# Designing an antibody against a Plebeiobacterium thioredoxin family protein

The target, a thioredoxin family protein from Plebeiobacterium: MQTVTTHHEFEEKTNNNQGVIFYFSHDECSVCKVLLPKINEMVEEHFPYMQLCYCNIKLSPELAAQNRIFAVPSILVYFEEKPYFQFSRNLSISELKNAITRPYQMIFG

The starting antibody Fv, numbered sequentially along each chain: VH: EVKLVESGGGLVKPGGSLKLSCAASGFTFSDYNMSWIRQTPEKRLEWVATISSDGDDTYYPDSVKGRFTISKDNARNTLYLQMSSLRSGDTALYYCTRNALGALIQLVWGQGTTVTVSS VL: DVLMTQTPLSLPVSLGDQASISCRSSQSLLKFKNIYPLEWYLQKPGQSPKLLIYKASDRKSGVPDRFSGSGSGTDFTLKISRVEAEDLGVYYCFQSTERPLTFGSGTKLEIK

Backbone model:
Amino acid sequence: MQTVTTHHEFEEKTNNNQGVIFYFSHDECSVCKVLLPKINEMVEEHFPYMQLCYCNIKLSPELAAQNRIFAVPSILVYFEEKPYFQFSRNLSISELKNAITRPYQMIFG
Amino acid sequence: EVKLVESGGGLVKPGGSLKLSCAASGFTFSDYNMSWIRQTPEKRLEWVATISSDGDDTYYPDSVKGRFTISKDNARNTLYLQMSSLRSGDTALYYCTRNALGALIQLVWGQGTTVTVSS
Amino acid sequence: DVLMTQTPLSLPVSLGDQASISCRSSQSLLKFKNIYPLEWYLQKPGQSPKLLIYKASDRKSGVPDRFSGSGSGTDFTLKISRVEAEDLGVYYCFQSTERPLTFGSGTKLEIK
């Protein structure tokens, strides 16, 4: 899982990958720490060609704000350089999986 | 616990037929592509067949195309390999594998079932 | 067909040594802009193969960080920073960029 801090790194990930999942968190979010390994396992099992990236909103507050990330945990999903989905606060692994499945199959399947 | 259990292997003469089964449990069977991988007596691993999650698309190498048929029964959580026109070169330990969605990564392997083709 | 050439075929080591295993493909494995569908599997004696590394460099969950994968194009490497007894067995690389899907011939990691 790669860390993204700057706008350049963020754009590099969206430009160089056909599918990207950005996970927004920080080190004081206990819910985020429990959820992240579950997301990583779900992505490994179902969507291994998605690139999973970590963004610490405390180190990158402007990047979070520009993507309208106002709470953690939050997820932003890109396909083919465009944002497709955003999830925050009441983040469900099943909901994320169900949303990603069809676009993922169209691109990588 | 994710589990794959192969069965149906045995001794068969050249030109014979055999049907392998793989019983799956511990996951939503219809979500996954599945494959058969075989290991020869020389310990080489060979891809044999892949089937899509919905069962509609199948893929084979030329060495088995036309002789082997992969199928899955999503209602019974079972993967099959129908083998016909068997040759001595088909002698191997046959593994059932579960793949990730949209990727041919062998995430889970069964224990294998042995097929011996000998006159 | 994509040929997968592994070297060495046998790799004797002492426990605690670094080990390095090479896998070379007969053509580029690049797919989907920036992905290499190349995996490393370990088969321990008497066991089924188990996934270690996927996409050339991504460690499967639960695999110790002493395992690392690298490479691009046609040249790929699996490294073990400090070999432990549980690491002994046969290592296989595998490509799924092109059908037929193909494995390397295996590298046996064994004690000197």

None of these antibodies was made or tested, so all structures and binding effects are predictions.

## Around target Pro48 and Tyr49

The first mutant combined heavy Ala103 to Val, light Lys55 to Leu and light Ser61 to Ile. Ala103 and Lys55 had rested against target Pro48 and Tyr49, with Lys55 hydrogen-bonding to the Pro48 backbone and Ser61 to target Glu44. Given these substitutions, the model expected greatly diminished binding. Val103 and Leu55 both lost Pro48, and neither new light-chain side chain could hydrogen-bond, which probably contributed.

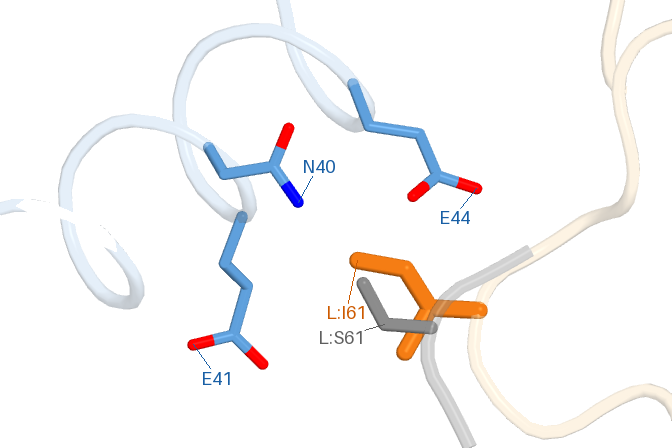
Light Ser61 to Ile near target Asn40, Glu41 and Glu44, with the old side chain gray, the new one orange and target residues blue. Only one of the repeated predictions is pictured each time, with dashes for its possible hydrogen bonds; some don't hold up in repeat predictions, and the text doesn't count them.

Next came heavy Leu101 to Pro, Ala103 to Gly and Leu107 to Met. Leu101 had touched target His46, Phe47, Thr101 and Gln105, Ala103 the Pro48–Tyr49 pair, and Leu107 Glu45. Predicted binding moved in neither direction, so the starting design remained the current lead. Pro101 kept only His46 and the others largely lost touch, suggesting that this packing was dispensable.

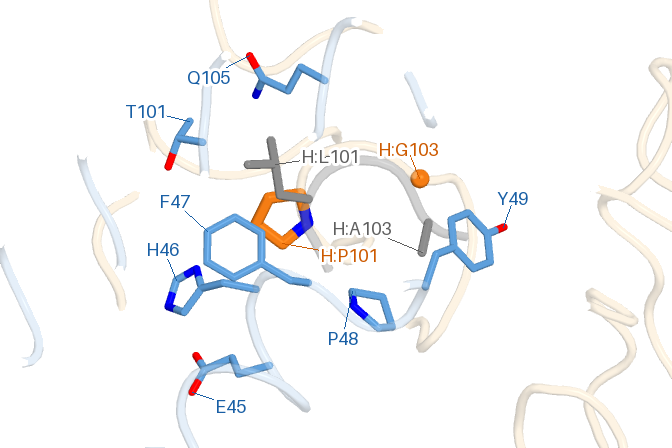
Heavy Leu101 to Pro and Ala103 to Gly beside target His46, Phe47, Pro48 and Tyr49.

Light Pro37 to Trp, Lys55 to Leu and Arg59 to Lys altered, respectively, a contact with target Tyr49, the bond to Pro48 and a glancing touch on Glu44. For predicted binding, the combination was very harmful. No reliable bound arrangement emerged; tryptophan's bulk and the missing lysine amine were both plausible causes.

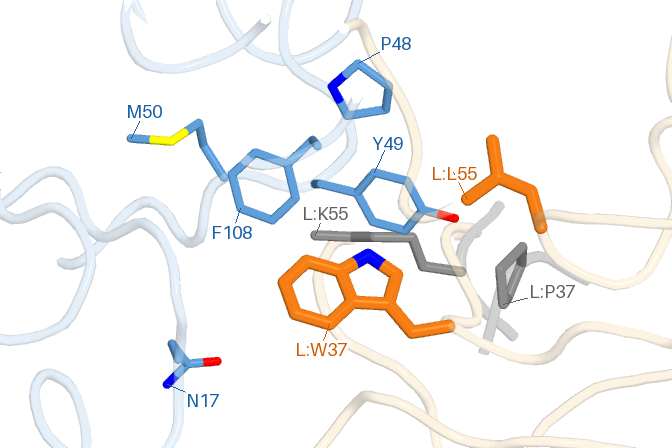
Light Pro37 to Trp and Lys55 to Leu around target Pro48, Tyr49 and Met50.

## Target Glu44, Glu45, His46 and Lys97

Heavy Tyr32 to Phe was paired with heavy Gly102 to Arg. The tyrosine had packed against and hydrogen-bonded to target Glu45 and His46, while the glycine grazed Tyr49, Tyr104, Phe108 and Gly109. Computed affinity turned out lower. Arg102 reached target Gln105, but Phe32 kept only His46 and light Pro37 left Tyr49, so the loops may have fitted less snugly.

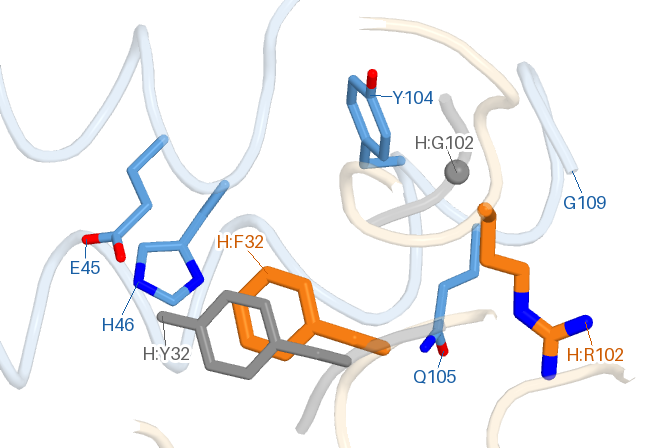
Heavy Tyr32 to Phe and Gly102 to Arg near target Glu45, His46 and Gln105.

Heavy Asp31 to Ser and light Lys60 to Asp replaced residues that formed salt bridges with target Lys97 and Glu44, respectively. The model expected diminished binding. Both bridges vanished, and light Tyr54 also left Glu44. Placing an aspartate near that glutamate probably added repulsion.

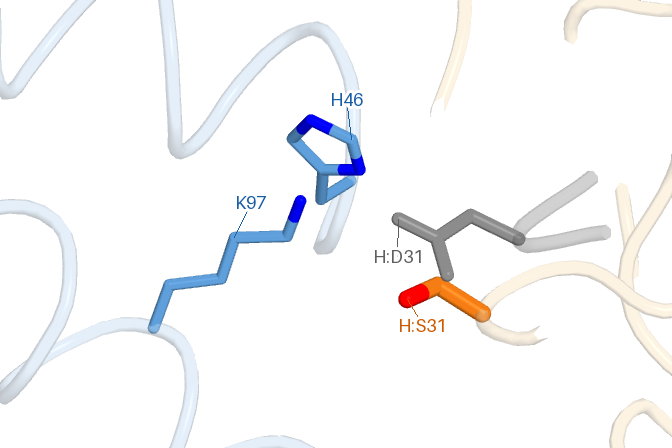
Heavy Asp31 to Ser beside target His46 and Lys97.

## Polar substitutions near target Tyr49

Another mutant carried heavy Asp31 to Asn, light Phe32 to His and light Ile35 to Asp. Asp31 had paired with target Lys97, Phe32 lay against Gln18, Tyr49 and Phe108, and Ile35 against Tyr49. The predicted direction for binding was sharply downward. The model could not place the antibody with confidence, perhaps because polar groups suited that aromatic patch poorly and the salt bridge was gone.

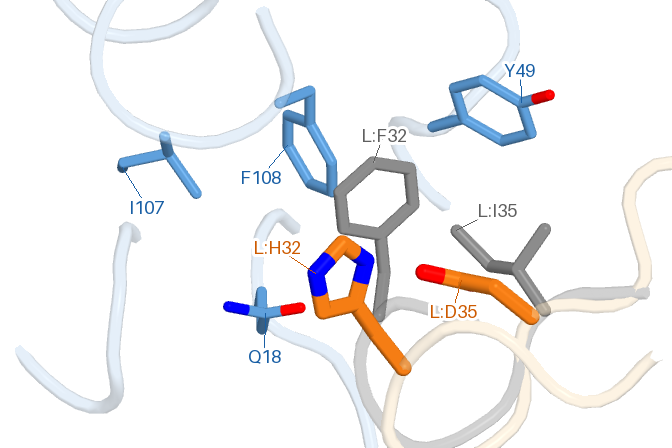
Light Phe32 to His and Ile35 to Asp near target Gln18, Tyr49 and Phe108.

Heavy Ala103 to Asp and Ile105 to Glu changed residues touching target Pro48, while light Ser61 to Asn changed a hydrogen-bond partner of Glu44. For modelled binding, these substitutions were severely harmful. The complex had no trustworthy geometry. Burying carboxylates against a nonpolar proline ring would likely be costly.

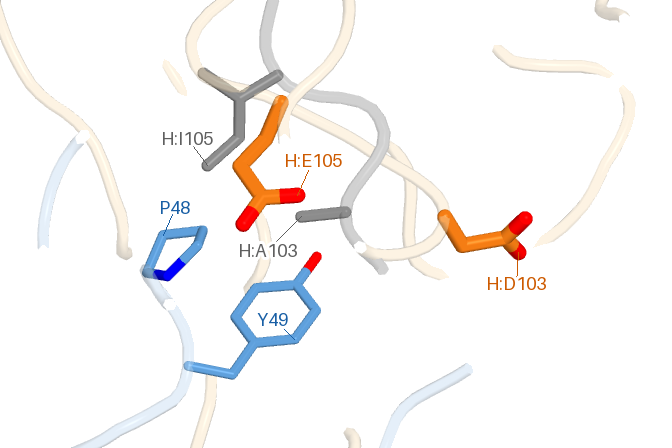
Heavy Ala103 to Asp and Ile105 to Glu, laid onto the current lead's pose beside target Pro48 and Tyr49.

## Back to the target's glutamates

Heavy Asp31 to Pro, Tyr32 to Ile and Arg98 to Pro followed. The originals had engaged target Lys97, the Glu45–His46 pair and Glu45, respectively, with Asp31 and Arg98 making salt bridges. Predicted affinity turned out far lower. None of the replacements held those partners, and the prolines may also have distorted their loops.

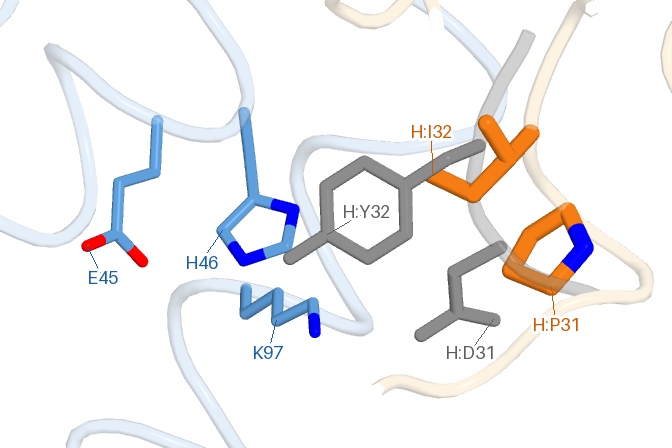
Heavy Asp31 to Pro and Tyr32 to Ile near target Glu45, His46 and Lys97.

Light Ser61 to Arg and Ser96 to Trp enlarged one serine that hydrogen-bonded to target Glu44 and another that skimmed Tyr49. Given this pair, the model expected much weaker binding. It found no convincing placement. Arginine complements glutamate in charge, but either large side chain may have lacked room.

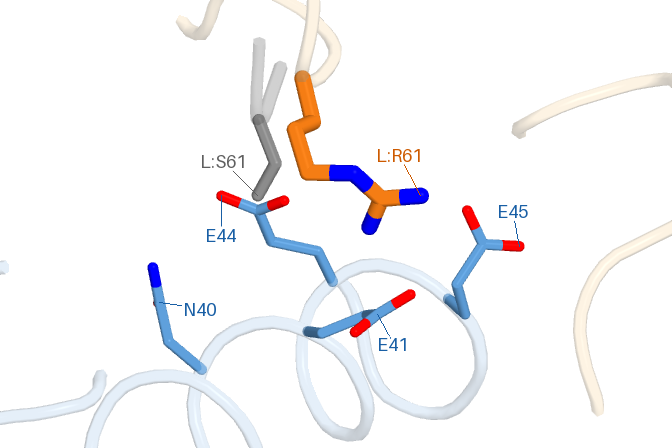
Light Ser61 to Arg beside target Asn40, Glu41, Glu44 and Glu45.

## Position 32 in both chains

The next mutant joined heavy Tyr32 to Phe, heavy Leu107 to His and light Phe32 to Tyr. Both heavy residues had touched target Glu45, with Tyr32 also on His46; light Phe32 had touched Gln18, Tyr49 and Phe108. Predicted binding moved upward, and this mutant became the current lead, carrying all three substitutions forward.

Light Tyr32 kept its packing and added a hydrogen bond to the target Phe108 backbone. Heavy Phe32 and His107 both lay against Glu45, while heavy Asp31 and Ala100 gained His46. The new bond and closer packing could both have helped, though no substitution was tested alone.

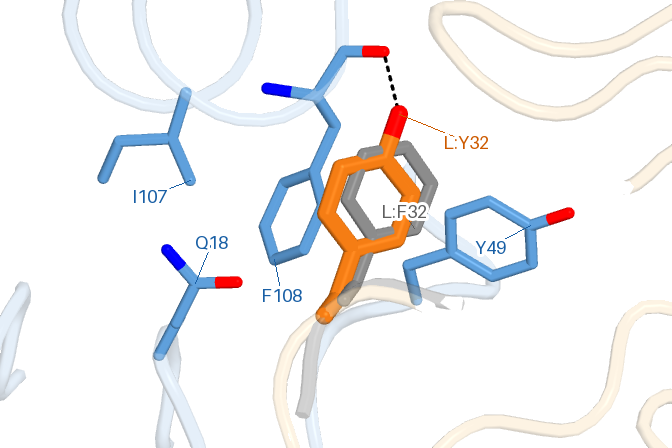
Light Phe32 to Tyr among target Gln18, Tyr49, Ile107 and Phe108.

Light Tyr32 to Gln, Ile35 to Trp and Lys55 to Leu then changed residues that all touched target Tyr49, including those bonded to the Phe108 and Pro48 backbones. For computed binding, the trio was highly harmful. No dependable complex was predicted, possibly reflecting the lost ring, the lost amine or crowding by tryptophan.

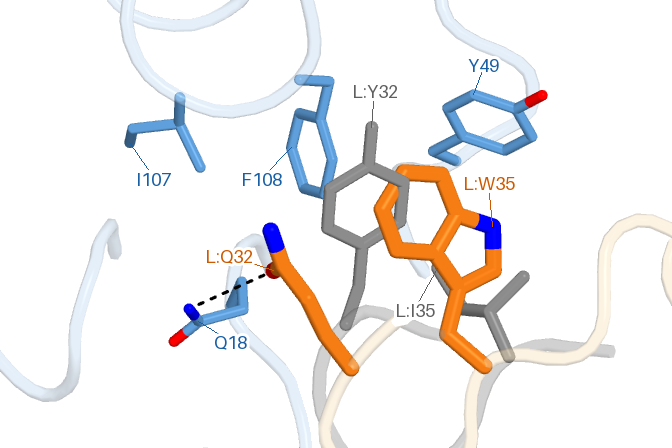
Light Tyr32 to Gln and Ile35 to Trp near target Gln18, Tyr49 and Phe108.

Heavy Phe32 to Leu came with heavy Leu101 to Phe. In the current lead, Phe32 lay on target Glu45 and His46, while Leu101 touched Phe47, Tyr104 and Gln105 and hydrogen-bonded through its backbone to His46 and Tyr104. Modelled affinity turned out lower. Phe101 packed broadly but lost those bonds, and Leu32 lost Glu45. Extra hydrophobic contact apparently did not compensate.

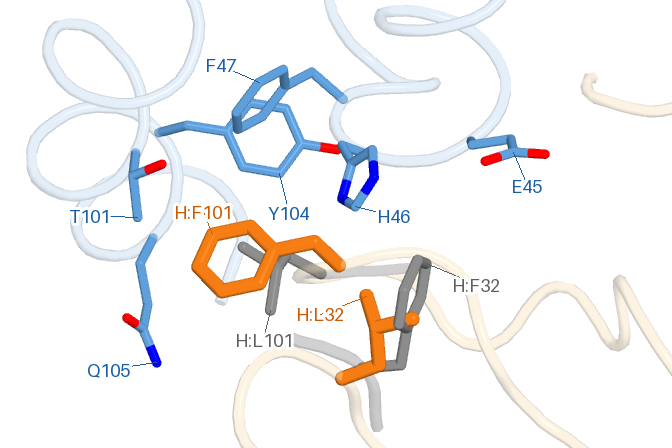
Heavy Phe32 to Leu and Leu101 to Phe around target Glu45, His46, Phe47 and Tyr104.

## The heavy CDR3 loop

Heavy Ala103 to Ile and light Lys60 to Phe replaced an alanine on target Pro48 and Tyr49 and a lysine that now only brushed Glu44. The model expected reduced binding. Ile103 kept both partners and Phe60 settled against Glu44, but heavy Ala100 lost His46 and heavy Gly102 lost a backbone bond to target Gly109. The bulkier isoleucine may have displaced the loop.

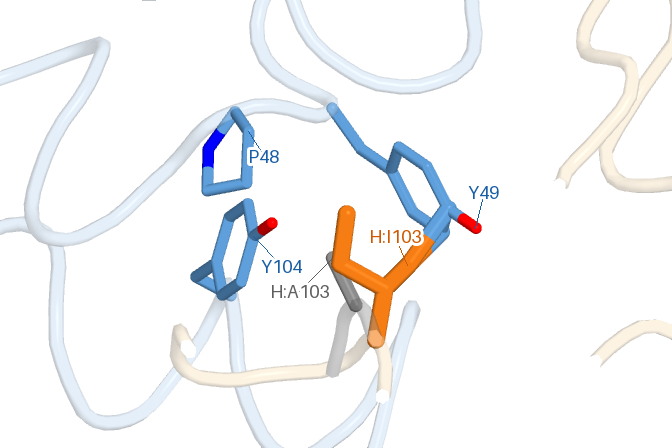
Heavy Ala103 to Ile beside target Pro48, Tyr49 and Tyr104.

Heavy Leu101 to Arg, Ala103 to Ser and Leu104 to Arg altered the loop's contacts with target His46, Phe47, Pro48, Tyr49, Tyr104 and Gln105. The predicted direction for binding was downward. Arg101 sat near the like-charged target Lys97, whose salt bridge with heavy Asp31 disappeared, and Ser103 lost Pro48. Arg104, like the leucine before it, scarcely reached Tyr49. Repulsion probably played a part.

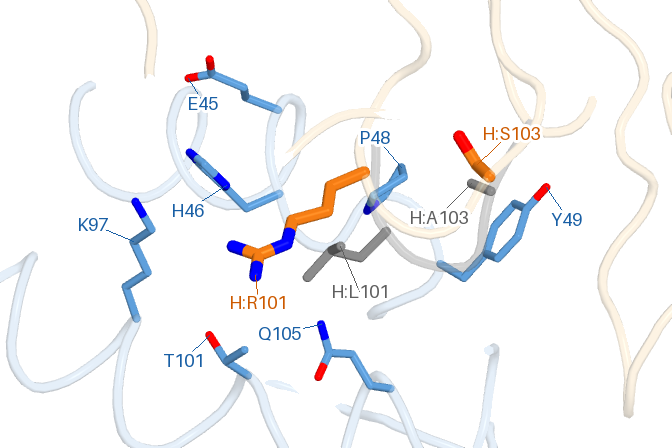
Heavy Leu101 to Arg and Ala103 to Ser near target His46, Pro48, Tyr49 and Lys97.

Heavy Leu101 to Gly was combined with heavy Gly102 to Arg. Leu101 had packed against target Phe47, Tyr104 and Gln105, and the backbones of Leu101 and Gly102 had bonded to target His46 and Gly109, respectively. For predicted binding, the pair was beneficial, and this mutant became the current lead.

Gly101 made a backbone hydrogen bond to target Glu45, Arg102 lay against Gln105 and Gly109, and light Lys55 gained a bond to the Met50 backbone. Arg102 had earlier appeared in a weaker-ranked mutant that retained Leu101, so glycine may have supplied room or flexibility, although the backgrounds differed elsewhere too.

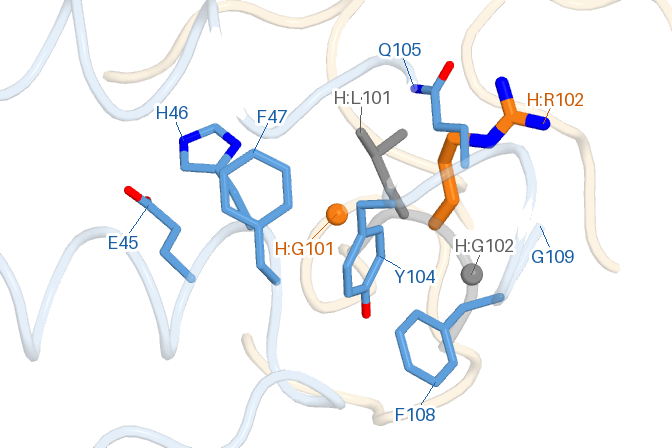
Heavy Leu101 to Gly and Gly102 to Arg near target Glu45, His46, Gln105 and Gly109.

## What the target wants

That last mutant was the best overall, with a confidently modelled interface and far better predicted binding than the start. It carried heavy Phe32, Gly101, Arg102 and His107, plus light Tyr32.

Its sequence: VH: EVKLVESGGGLVKPGGSLKLSCAASGFTFSDFNMSWIRQTPEKRLEWVATISSDGDDTYYPDSVKGRFTISKDNARNTLYLQMSSLRSGDTALYYCTRNAGRALIQHVWGQGTTVTVSS VL: DVLMTQTPLSLPVSLGDQASISCRSSQSLLKYKNIYPLEWYLQKPGQSPKLLIYKASDRKSGVPDRFSGSGSGTDFTLKISRVEAEDLGVYYCFQSTERPLTFGSGTKLEIK

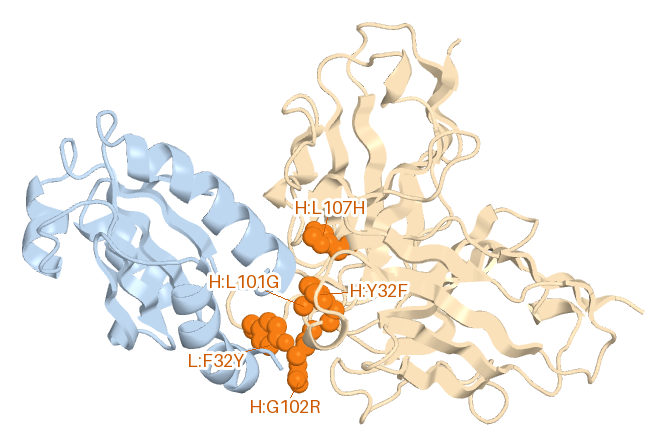
The whole final complex, with the target pale blue, the antibody pale orange and side chains that differ from the start as orange spheres.

Substitutions always came in groups, so single-position preferences remain inferences. Around target Pro48 and Tyr49, the predictions favored a small nonpolar residue at heavy 103, isoleucines at heavy 105 and light 35, and light Lys55 bonding to the target backbone. They favored tyrosine at light 32 for Phe108. Along target Glu44, Glu45, His46 and Lys97, they favored light Ser61, heavy Arg98, rings at heavy 32 and 107, and heavy Asp31. Arginine at heavy 102 suited Gln105 and Gly109 when paired with glycine at 101.

The predictions argued against acidic groups facing target Pro48, Tyr49 or Glu44, positive charge near Lys97, added bulk at heavy 103 or light 61, tryptophans crowding Tyr49, and trading light Lys55 for leucine.